Student: An arginine sits on a helix at this site, with a second arginine right beside it. The target is a LytTR family transcriptional regulator from Faecalicoccus, possibly just one domain, and the binder is an antibody Fv.

Target sequence: MKVQIQIEKDCTETQVIIITKALSASIQELASRIEKEPLSVLTGIQDEKHVLIKSEEIFRIYADHGKVWIQTKKGLFQIRKTLYQIEELLDEKQFVRISHSEIISLSKIVNFDLSFNGTICVNCIDGSKSYVSRRYVPKIKEILGM

Starting design: VH: QVQLVQSGAEVKKPGSSVKVSCKASGYTLKEFEMHWVRQAPGQGLEWIGYIDLYFKKLEYNQKFKDKATITADESTNTAYMELSSLRSEDTAVYYCARAEFAFDYWGQGTLVTVSS VL: DIQMTQSPSTLSASVGDRVTITCSASSSLAYVHWYQQKPGKAPKLLIYTTDKLQSGVPARFSGSGSGTEFTLTISSLQPDDFATYYCHQGSVSPLTFGQGTKVEVK

The two are predicted to dock like this:
Amino acid sequence: MKVQIQIEKDCTETQVIIITKALSASIQELASRIEKEPLSVLTGIQDEKHVLIKSEEIFRIYADHGKVWIQTKKGLFQIRKTLYQIEELLDEKQFVRISHSEIISLSKIVNFDLSFNGTICVNCIDGSKSYVSRRYVPKIKEILGM
Amino acid sequence: QVQLVQSGAEVKKPGSSVKVSCKASGYTLKEFEMHWVRQAPGQGLEWIGYIDLYFKKLEYNQKFKDKATITADESTNTAYMELSSLRSEDTAVYYCARAEFAFDYWGQGTLVTVSS
Amino acid sequence: DIQMTQSPSTLSASVGDRVTITCSASSSLAYVHWYQQKPGKAPKLLIYTTDKLQSGVPARFSGSGSGTEFTLTISSLQPDDFATYYCHQGSVSPLTFGQGTKVEVK
Repeated sequence: MKVQIQIEKDCTETQVIIITKALSASIQELASRIEKEPLSVLTGIQDEKHVLIKSEEIFRIYADHGKVWIQTKKGLFQIRKTLYQIEELLDEKQFVRISHSEIISLSKIVNFDLSFNGTICVNCIDGSKSYVSRRYVPKIKEILGM
Repeated sequence: QVQLVQSGAEVKKPGSSVKVSCKASGYTLKEFEMHWVRQAPGQGLEWIGYIDLYFKKLEYNQKFKDKATITADESTNTAYMELSSLRSEDTAVYYCARAEFAFDYWGQGTLVTVSS
Repeated sequence: DIQMTQSPSTLSASVGDRVTITCSASSSLAYVHWYQQKPGKAPKLLIYTTDKLQSGVPARFSGSGSGTEFTLTISSLQPDDFATYYCHQGSVSPLTFGQGTKVEVK
């Protein structure tokens, strides 16, 4: 696939044009992702400084003691948005809400352990564990093709 | 501050019904499950059921399926539980409780006494 | 239904004692929760998901366990800790509580 970027100084709206021989499932999926532009960065706060955090850097986003935190390997950053607001901004193919208090990056998950009754344990690449709350179990099962 | 305030104590005759309210403040009902738990005098805790307004889910303990009806009013941020066909063995304190994993906030309880 | 069985049913203890309450589940669970209840009051959450301390709960309370066996420990009993304690599974319908453990003055 060739990608070309043309800069027009008088442009009023950014456009994407897909030129292809035929409409395929992969082209339809690409068009859908482009139209539903999730944010690639979030603004976090650390030591009163505003920092741009790339979505690829995020392990999880969680609520704790009335504050919302972004966990990365570079540390914790506060974000002044609710988990519901953040969930709407993030790519649902990269992130999943597992409870009222936690959104986790799918790429940071080693496995989902379903051996327990009534719940799902999420094992992460950093050795940590999280639990899927009851209300979110159907969503996780859907992601797993169940 | 999260708070759950329940309606006052009720004295009812056998065969009647009662509706207990649970008004939430400090959060929106849609954010969490709302559960109902009872405690008969001198006894332990017994789960009745819950409502989830976000995913539109309602589930009862089979023991209470024909006894309890759980509802909520989003405009008043209030959950309700109605008990029907009351009998003396329905005498208990009834609690509402908010949940994500555990019951982190509880109402003060509503004593329902059923006597002739 | 998952039966939650607490041991002991009643425990006599003195201030300063280390208190351990056990909870046995009839099937394997990922976690349990623990509540304290005083007469005439609603239960109060102490420990959620086995080992997480609820905000505002003193650090002398701790929880542990896995599978079918879980424990609540009070490292040094204080006068405010004489109460009834319940374990709880919130994972499988119907949600169930242990029968309670009353911790009373020796």

How do they meet?

Tutor: Every structure and effect here is computed by a model that predicts and rates the interface, and none is measured. Numbering is sequential along each chain, with no antibody scheme, and residues without a heavy-chain or light-chain label are the target's.

Your arginine is R134, which forms a salt bridge with heavy-chain E33. Its neighbor R135 pairs with heavy-chain D52. In CDR-H3, heavy-chain E100 hydrogen bonds to S99, H100 and S101, while heavy-chain F101 lies against S99, Y131, V132 and S133. The light chain covers the loop from F116 to T119. Each candidate is built from and compared with the reference, the best design so far.

Student: What does heavy-chain F32Y/E100L do?

Tutor: Predicted affinity falls sharply. Both original residues touch H100, but the candidate cannot be placed reliably, so its contacts are unknown. Leucine cannot make the glutamate's side-chain hydrogen bonds, a plausible cause, though the tyrosine may contribute.

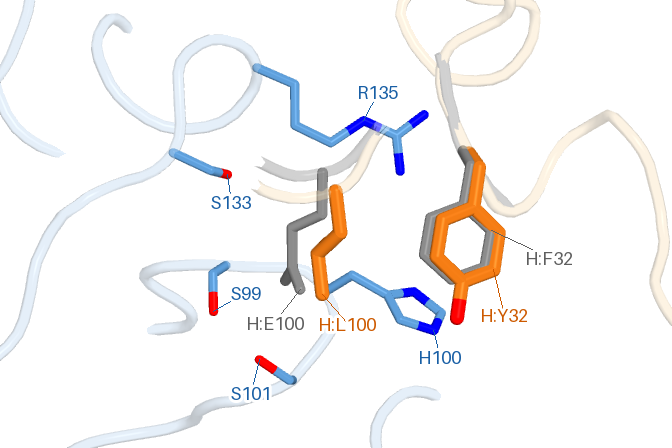
Heavy-chain F32Y/E100L is laid onto the earlier pose near S99, H100 and S101, with old side chains gray, new ones orange and target residues blue. Only one of the repeated predictions is pictured each time, with dashes for its possible hydrogen bonds; the text follows the consensus of the predictions, so the two can differ.

Student: And heavy-chain Y50V/Y54S/F101L with light-chain L29Y?

Tutor: This is expected to be a weaker binder. Heavy-chain L101 reaches only S133, where the ring also covers S99, Y131 and V132. Heavy-chain position 54 loses Y84, and heavy-chain K57 comes near the similarly charged R134. Lost packing probably matters, but no single mutation can be blamed.

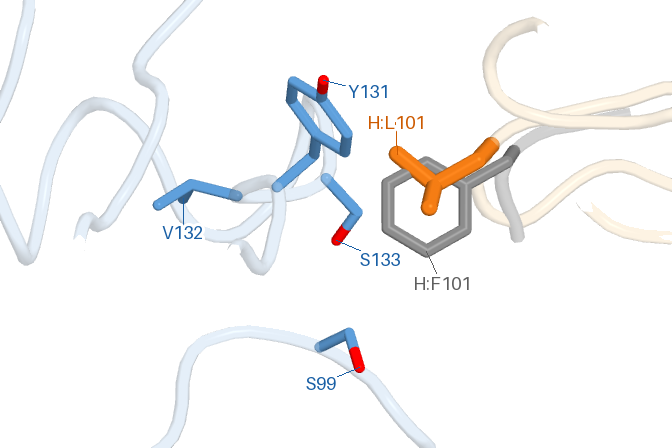
Heavy-chain F101L is shown with S99, Y131, V132 and S133.

Student: What about heavy-chain F32L with light-chain S91L?

Tutor: Predicted affinity rises, and this becomes the reference. Heavy-chain L32 still rests on H100, while light-chain L91 in CDR-L3 touches T119 as well as G118. The larger nonpolar side chain may cover that loop better, although the two mutations are not tested apart.

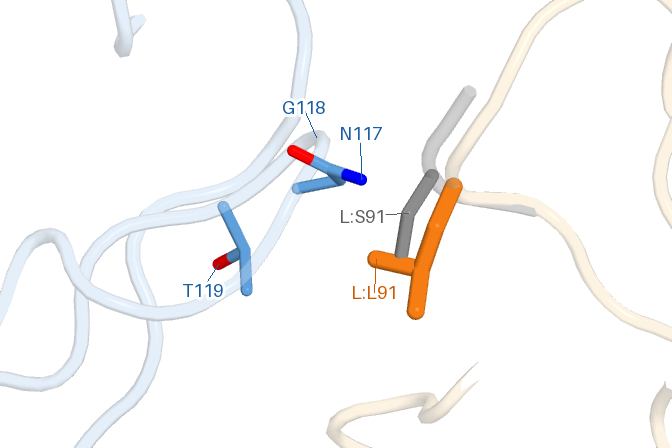
Light-chain S91L is shown beside N117, G118 and T119.

Student: How does heavy-chain E33Y/F55L/F101S with light-chain Y31L fare?

Tutor: It is expected to hurt badly, and no dependable pose emerges. The mutations remove the charge that pairs with R134, along with aromatic rings that lie against Y131, R135 and Y136. Any of those losses could contribute.

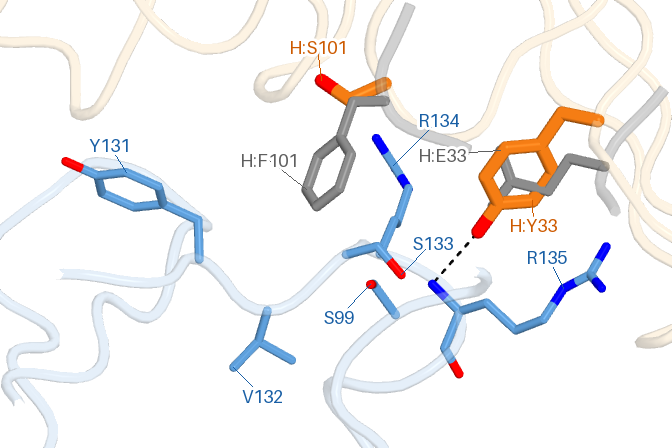
Heavy-chain E33Y/F101S is shown with S99 and Y131 through R135.

Student: Suppose we take heavy-chain Y54L/F101G with light-chain V92T/L95I?

Tutor: Predicted affinity is lower. Glycine leaves heavy-chain position 101 with no lasting contact, and heavy-chain E100 shifts its hydrogen bonding from S99 and S101 to S133. Light-chain T92 only grazes N117, where valine sits snugly. The missing ring may both supply packing and steady CDR-H3.

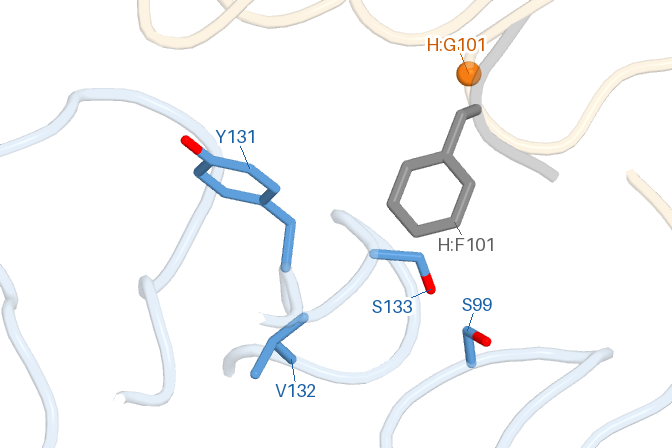
Heavy-chain F101G is shown facing S99, Y131, V132 and S133.

Student: What happens with heavy-chain K30D alone?

Tutor: Predicted affinity hardly moves, so the reference stays. This CDR-H1 position bonds to R135 through its backbone before and after, which probably explains why reversing the side chain's charge matters so little.

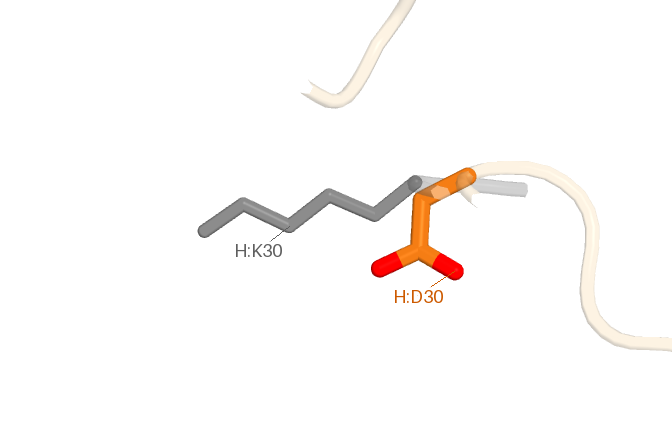
Heavy-chain K30D is shown with no target residue near enough to draw.

Student: And heavy-chain Y50T?

Tutor: Binding is expected to stay about the same, and the mutation is not kept. Tyrosine and threonine both merely brush R134, so this CDR-H2 ring seems to contribute little.

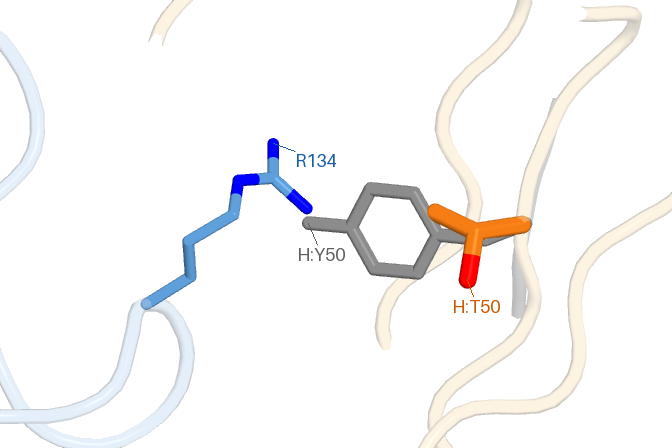
Heavy-chain Y50T is shown near R134.

Student: What of heavy-chain K30E with light-chain L29G?

Tutor: The pair is predicted to diminish binding greatly. Heavy-chain E30 keeps the backbone bond to R135. However, light-chain position 29 loses its faint touch on F116, light-chain A30 moves from F116 to T119, and light-chain L91 leaves G118. Since aspartate is tolerated at heavy-chain position 30, the likelier cause is glycine loosening CDR-L1.

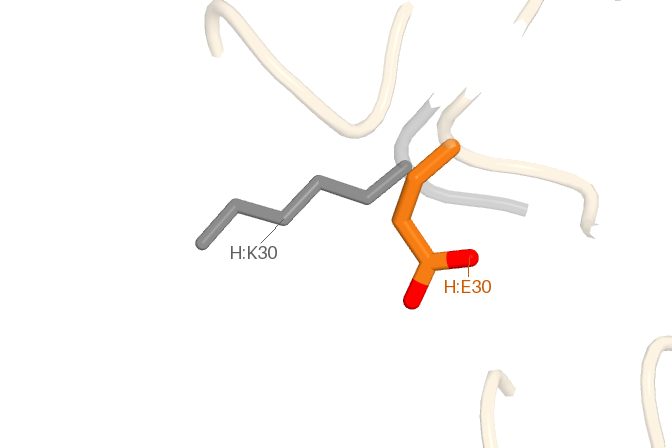
Heavy-chain K30E is shown without target residues, as none lies close enough.

Student: How about heavy-chain L32Q/E100N?

Tutor: That is expected to hurt. Both new residues touch H100, but the glutamate's hydrogen bonds to S99, H100 and S101 disappear. A neutral amide may suit these hydroxyl and backbone groups less well than a carboxylate, though the glutamine's share is unknown.

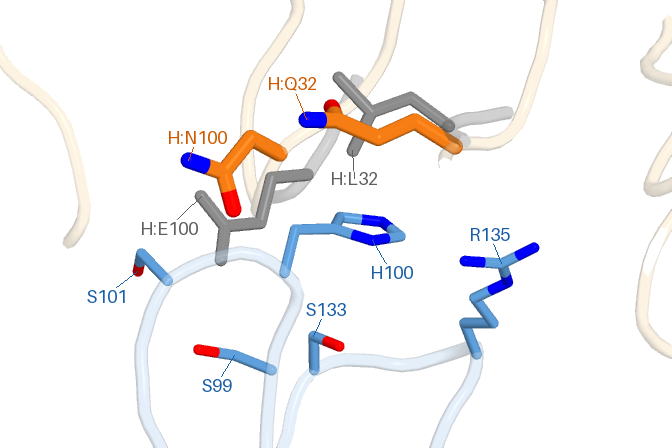
Heavy-chain L32Q/E100N is shown with S99, H100, S101 and S133.

Student: What does heavy-chain D52N do?

Tutor: Predicted affinity is essentially unchanged, and the reference stands. R135 loses both its salt bridge and its bond to the backbone of heavy-chain K30. Meanwhile heavy-chain Y54 settles against R135, and heavy-chain E100 shifts toward S133. Either these contacts compensate or the bridge is worth little.

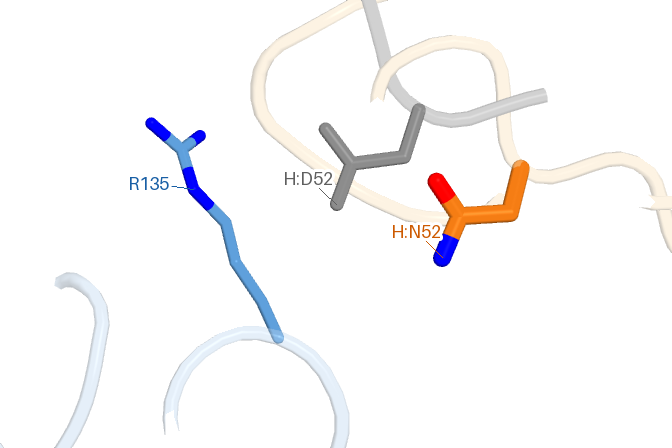
Heavy-chain D52N is shown beside R135.

Student: And heavy-chain E100Q/F101N?

Tutor: This is expected to be a much weaker binder. Heavy-chain Q100 touches H100 and bonds to S101, but lacks the bonds to S99 and the target backbone. Heavy-chain N101 holds none of the ring's contacts. CDR-H3 seems to lose polar and nonpolar anchoring together.

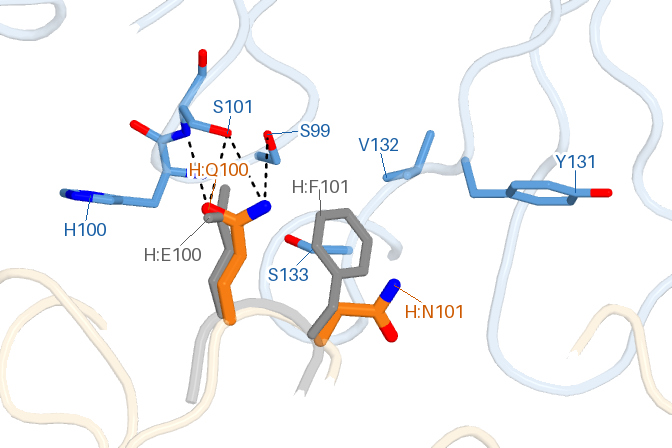
Heavy-chain E100Q/F101N is shown with S99 through S101 and Y131 through S133.

Student: What comes of heavy-chain L32V/E33V with light-chain L29R/L91F?

Tutor: Predicted affinity falls. There are new contacts: light-chain F91 extends to R134 and V137, light-chain R29 bonds to T119, and heavy-chain Y50 bonds to R134. But heavy-chain V33 gives up the salt bridge with R134 and leans on R135 instead. That loss may outweigh the gains, though it is not isolated here.

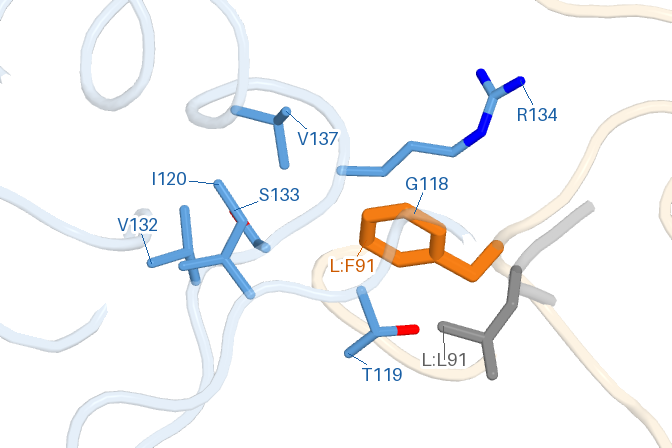
Light-chain L91F is shown among G118, T119, R134 and V137.

Student: How does heavy-chain K30N/F101Y compare?

Tutor: Predicted affinity is about level, so neither mutation is kept. The backbone bond to R135 survives. Heavy-chain Y101 still covers S99, Y131 and S133, trading contact with V132 for a hydrogen bond to the backbone of Y131. Either aromatic ring appears to fit.

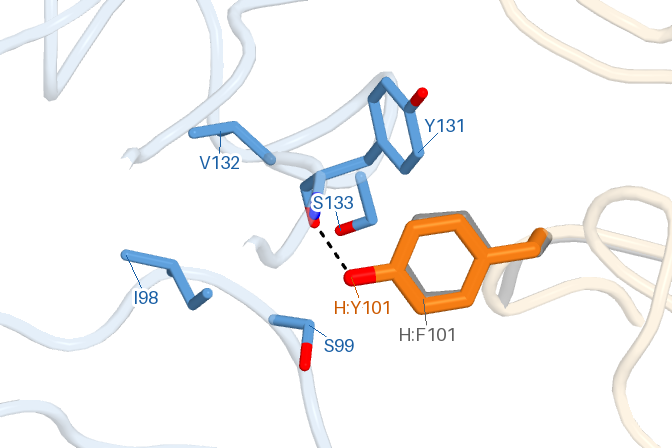
Heavy-chain F101Y is shown with S99, Y131, V132 and S133.

Student: And heavy-chain E100H/F101M with light-chain A30L/G90Y?

Tutor: Predicted affinity is far lower, and the pose is too uncertain to read. CDR-H3 loses its acid and its ring. In the reference, light-chain A30 sits against F116 and Y131, and light-chain G90 bonds to R134 through its backbone, so bulky replacements might also crowd the interface.

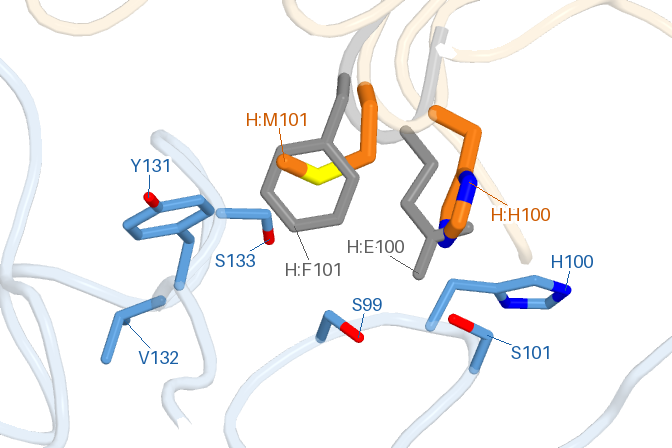
Heavy-chain E100H/F101M is shown near S99 through S101 and Y131 through S133.

Student: What about heavy-chain D52Y/F101L with light-chain L29A/S55A?

Tutor: The set is predicted to diminish binding. Heavy-chain L101 again reaches only S133. Heavy-chain Y52 touches R135 without a salt bridge, and the backbone bonds from heavy-chain K30 and E31 to R135 vanish. The light-chain alanines preserve the earlier contacts, which points tentatively to the heavy-chain mutations.

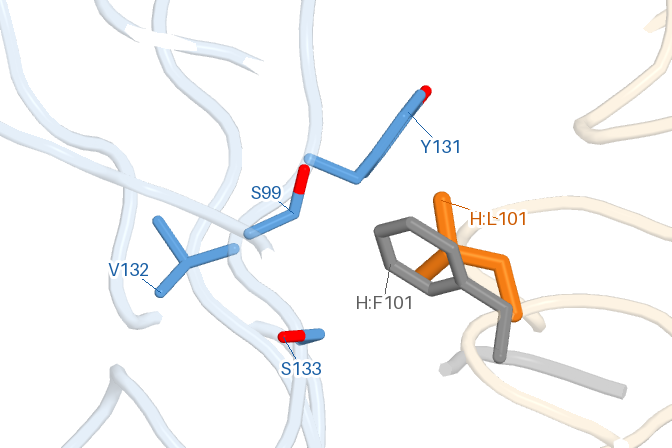
Heavy-chain F101L is shown against S99, Y131, V132 and S133.

Student: What does heavy-chain Y54K do?

Tutor: It is expected to help, and it joins the reference. The tyrosine only skims R135, whereas lysine lies against it, and heavy-chain E31 gains a backbone bond to H100. The lysine also comes near the positive R97, so charge attraction is an unlikely explanation. Its long, flexible chain may simply fit better.

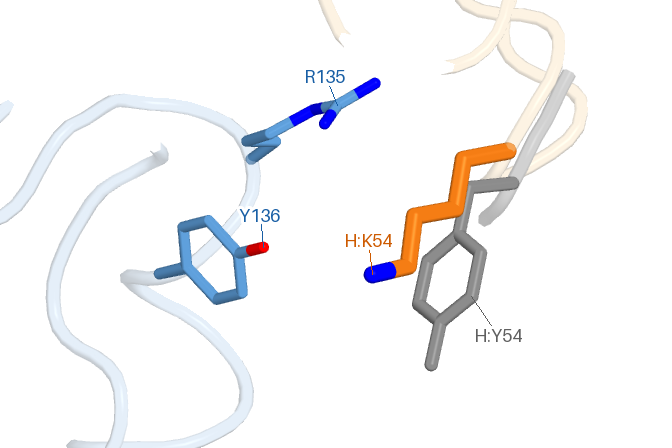
Heavy-chain Y54K is shown beside R135 and Y136.

Student: And heavy-chain F55Y/E100D with light-chain V92E/L95F?

Tutor: Together they are predicted to boost binding, and all are kept. Light-chain E92 adds a hydrogen bond to N117, and light-chain F95 presses on R134, which leucine scarcely reaches. Heavy-chain D100 keeps the bond to the backbone of H100 and bonds to S133 in place of S99 and S101. Heavy-chain Y55 retains R135 but loses Y136, and heavy-chain E31 leaves H100. The light-chain gains may be responsible, but the credit cannot be divided.

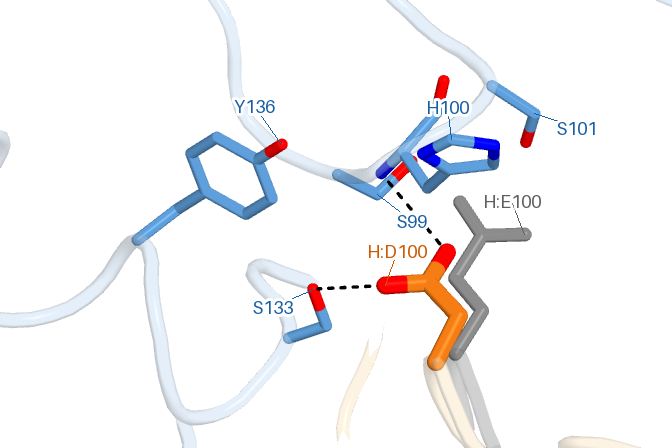
Heavy-chain E100D is shown with S99, H100, S101 and S133.

Student: Which design is best overall?

Tutor: That one, with predicted affinity far higher than at the start and a confidently modelled interface. It carries heavy-chain F32L/Y54K/F55Y/E100D and light-chain S91L/V92E/L95F.

Final design: VH: QVQLVQSGAEVKKPGSSVKVSCKASGYTLKELEMHWVRQAPGQGLEWIGYIDLKYKKLEYNQKFKDKATITADESTNTAYMELSSLRSEDTAVYYCARADFAFDYWGQGTLVTVSS VL: DIQMTQSPSTLSASVGDRVTITCSASSSLAYVHWYQQKPGKAPKLLIYTTDKLQSGVPARFSGSGSGTEFTLTISSLQPDDFATYYCHQGLESPFTFGQGTKVEVK

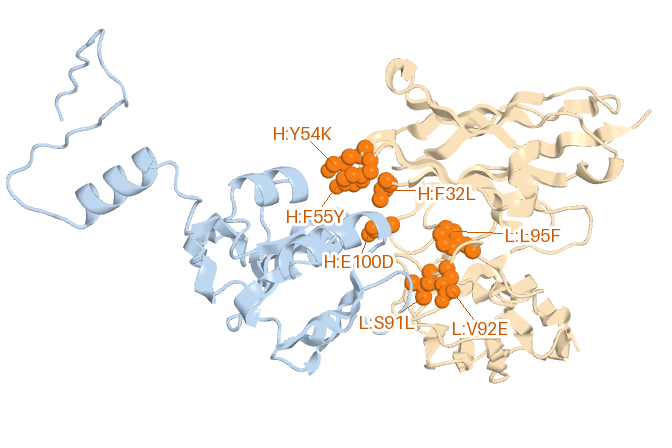
The whole final complex is shown with the target pale blue, the binder pale orange and side chains that differ from the start as orange spheres.

Student: So what does this target want from a binder?

Tutor: The predictions favor an acid next to an aromatic ring in CDR-H3. Glutamate or aspartate at heavy-chain position 100 bonds around H100, and phenylalanine or tyrosine at heavy-chain position 101 covers S99, Y131 and S133. Every candidate that departs from this pattern has lower predicted affinity, although each carries other mutations too.

Around R134, they favor keeping heavy-chain E33 and light-chain G90, with a ring at light-chain position 95. The loop from N117 to T119 appears to suit leucine at light-chain position 91 and a hydrogen-bonding glutamate at light-chain position 92. Those preferences also come from combined mutations. Only lysine at heavy-chain position 54, against R135, is shown to raise predicted affinity on its own.

Heavy-chain positions 30, 50 and 52 each tolerate some substitution. The predictions argue against glycine at light-chain position 29, against giving up the R134 salt bridge for extra packing, and most consistently against removing the acid or the ring from CDR-H3.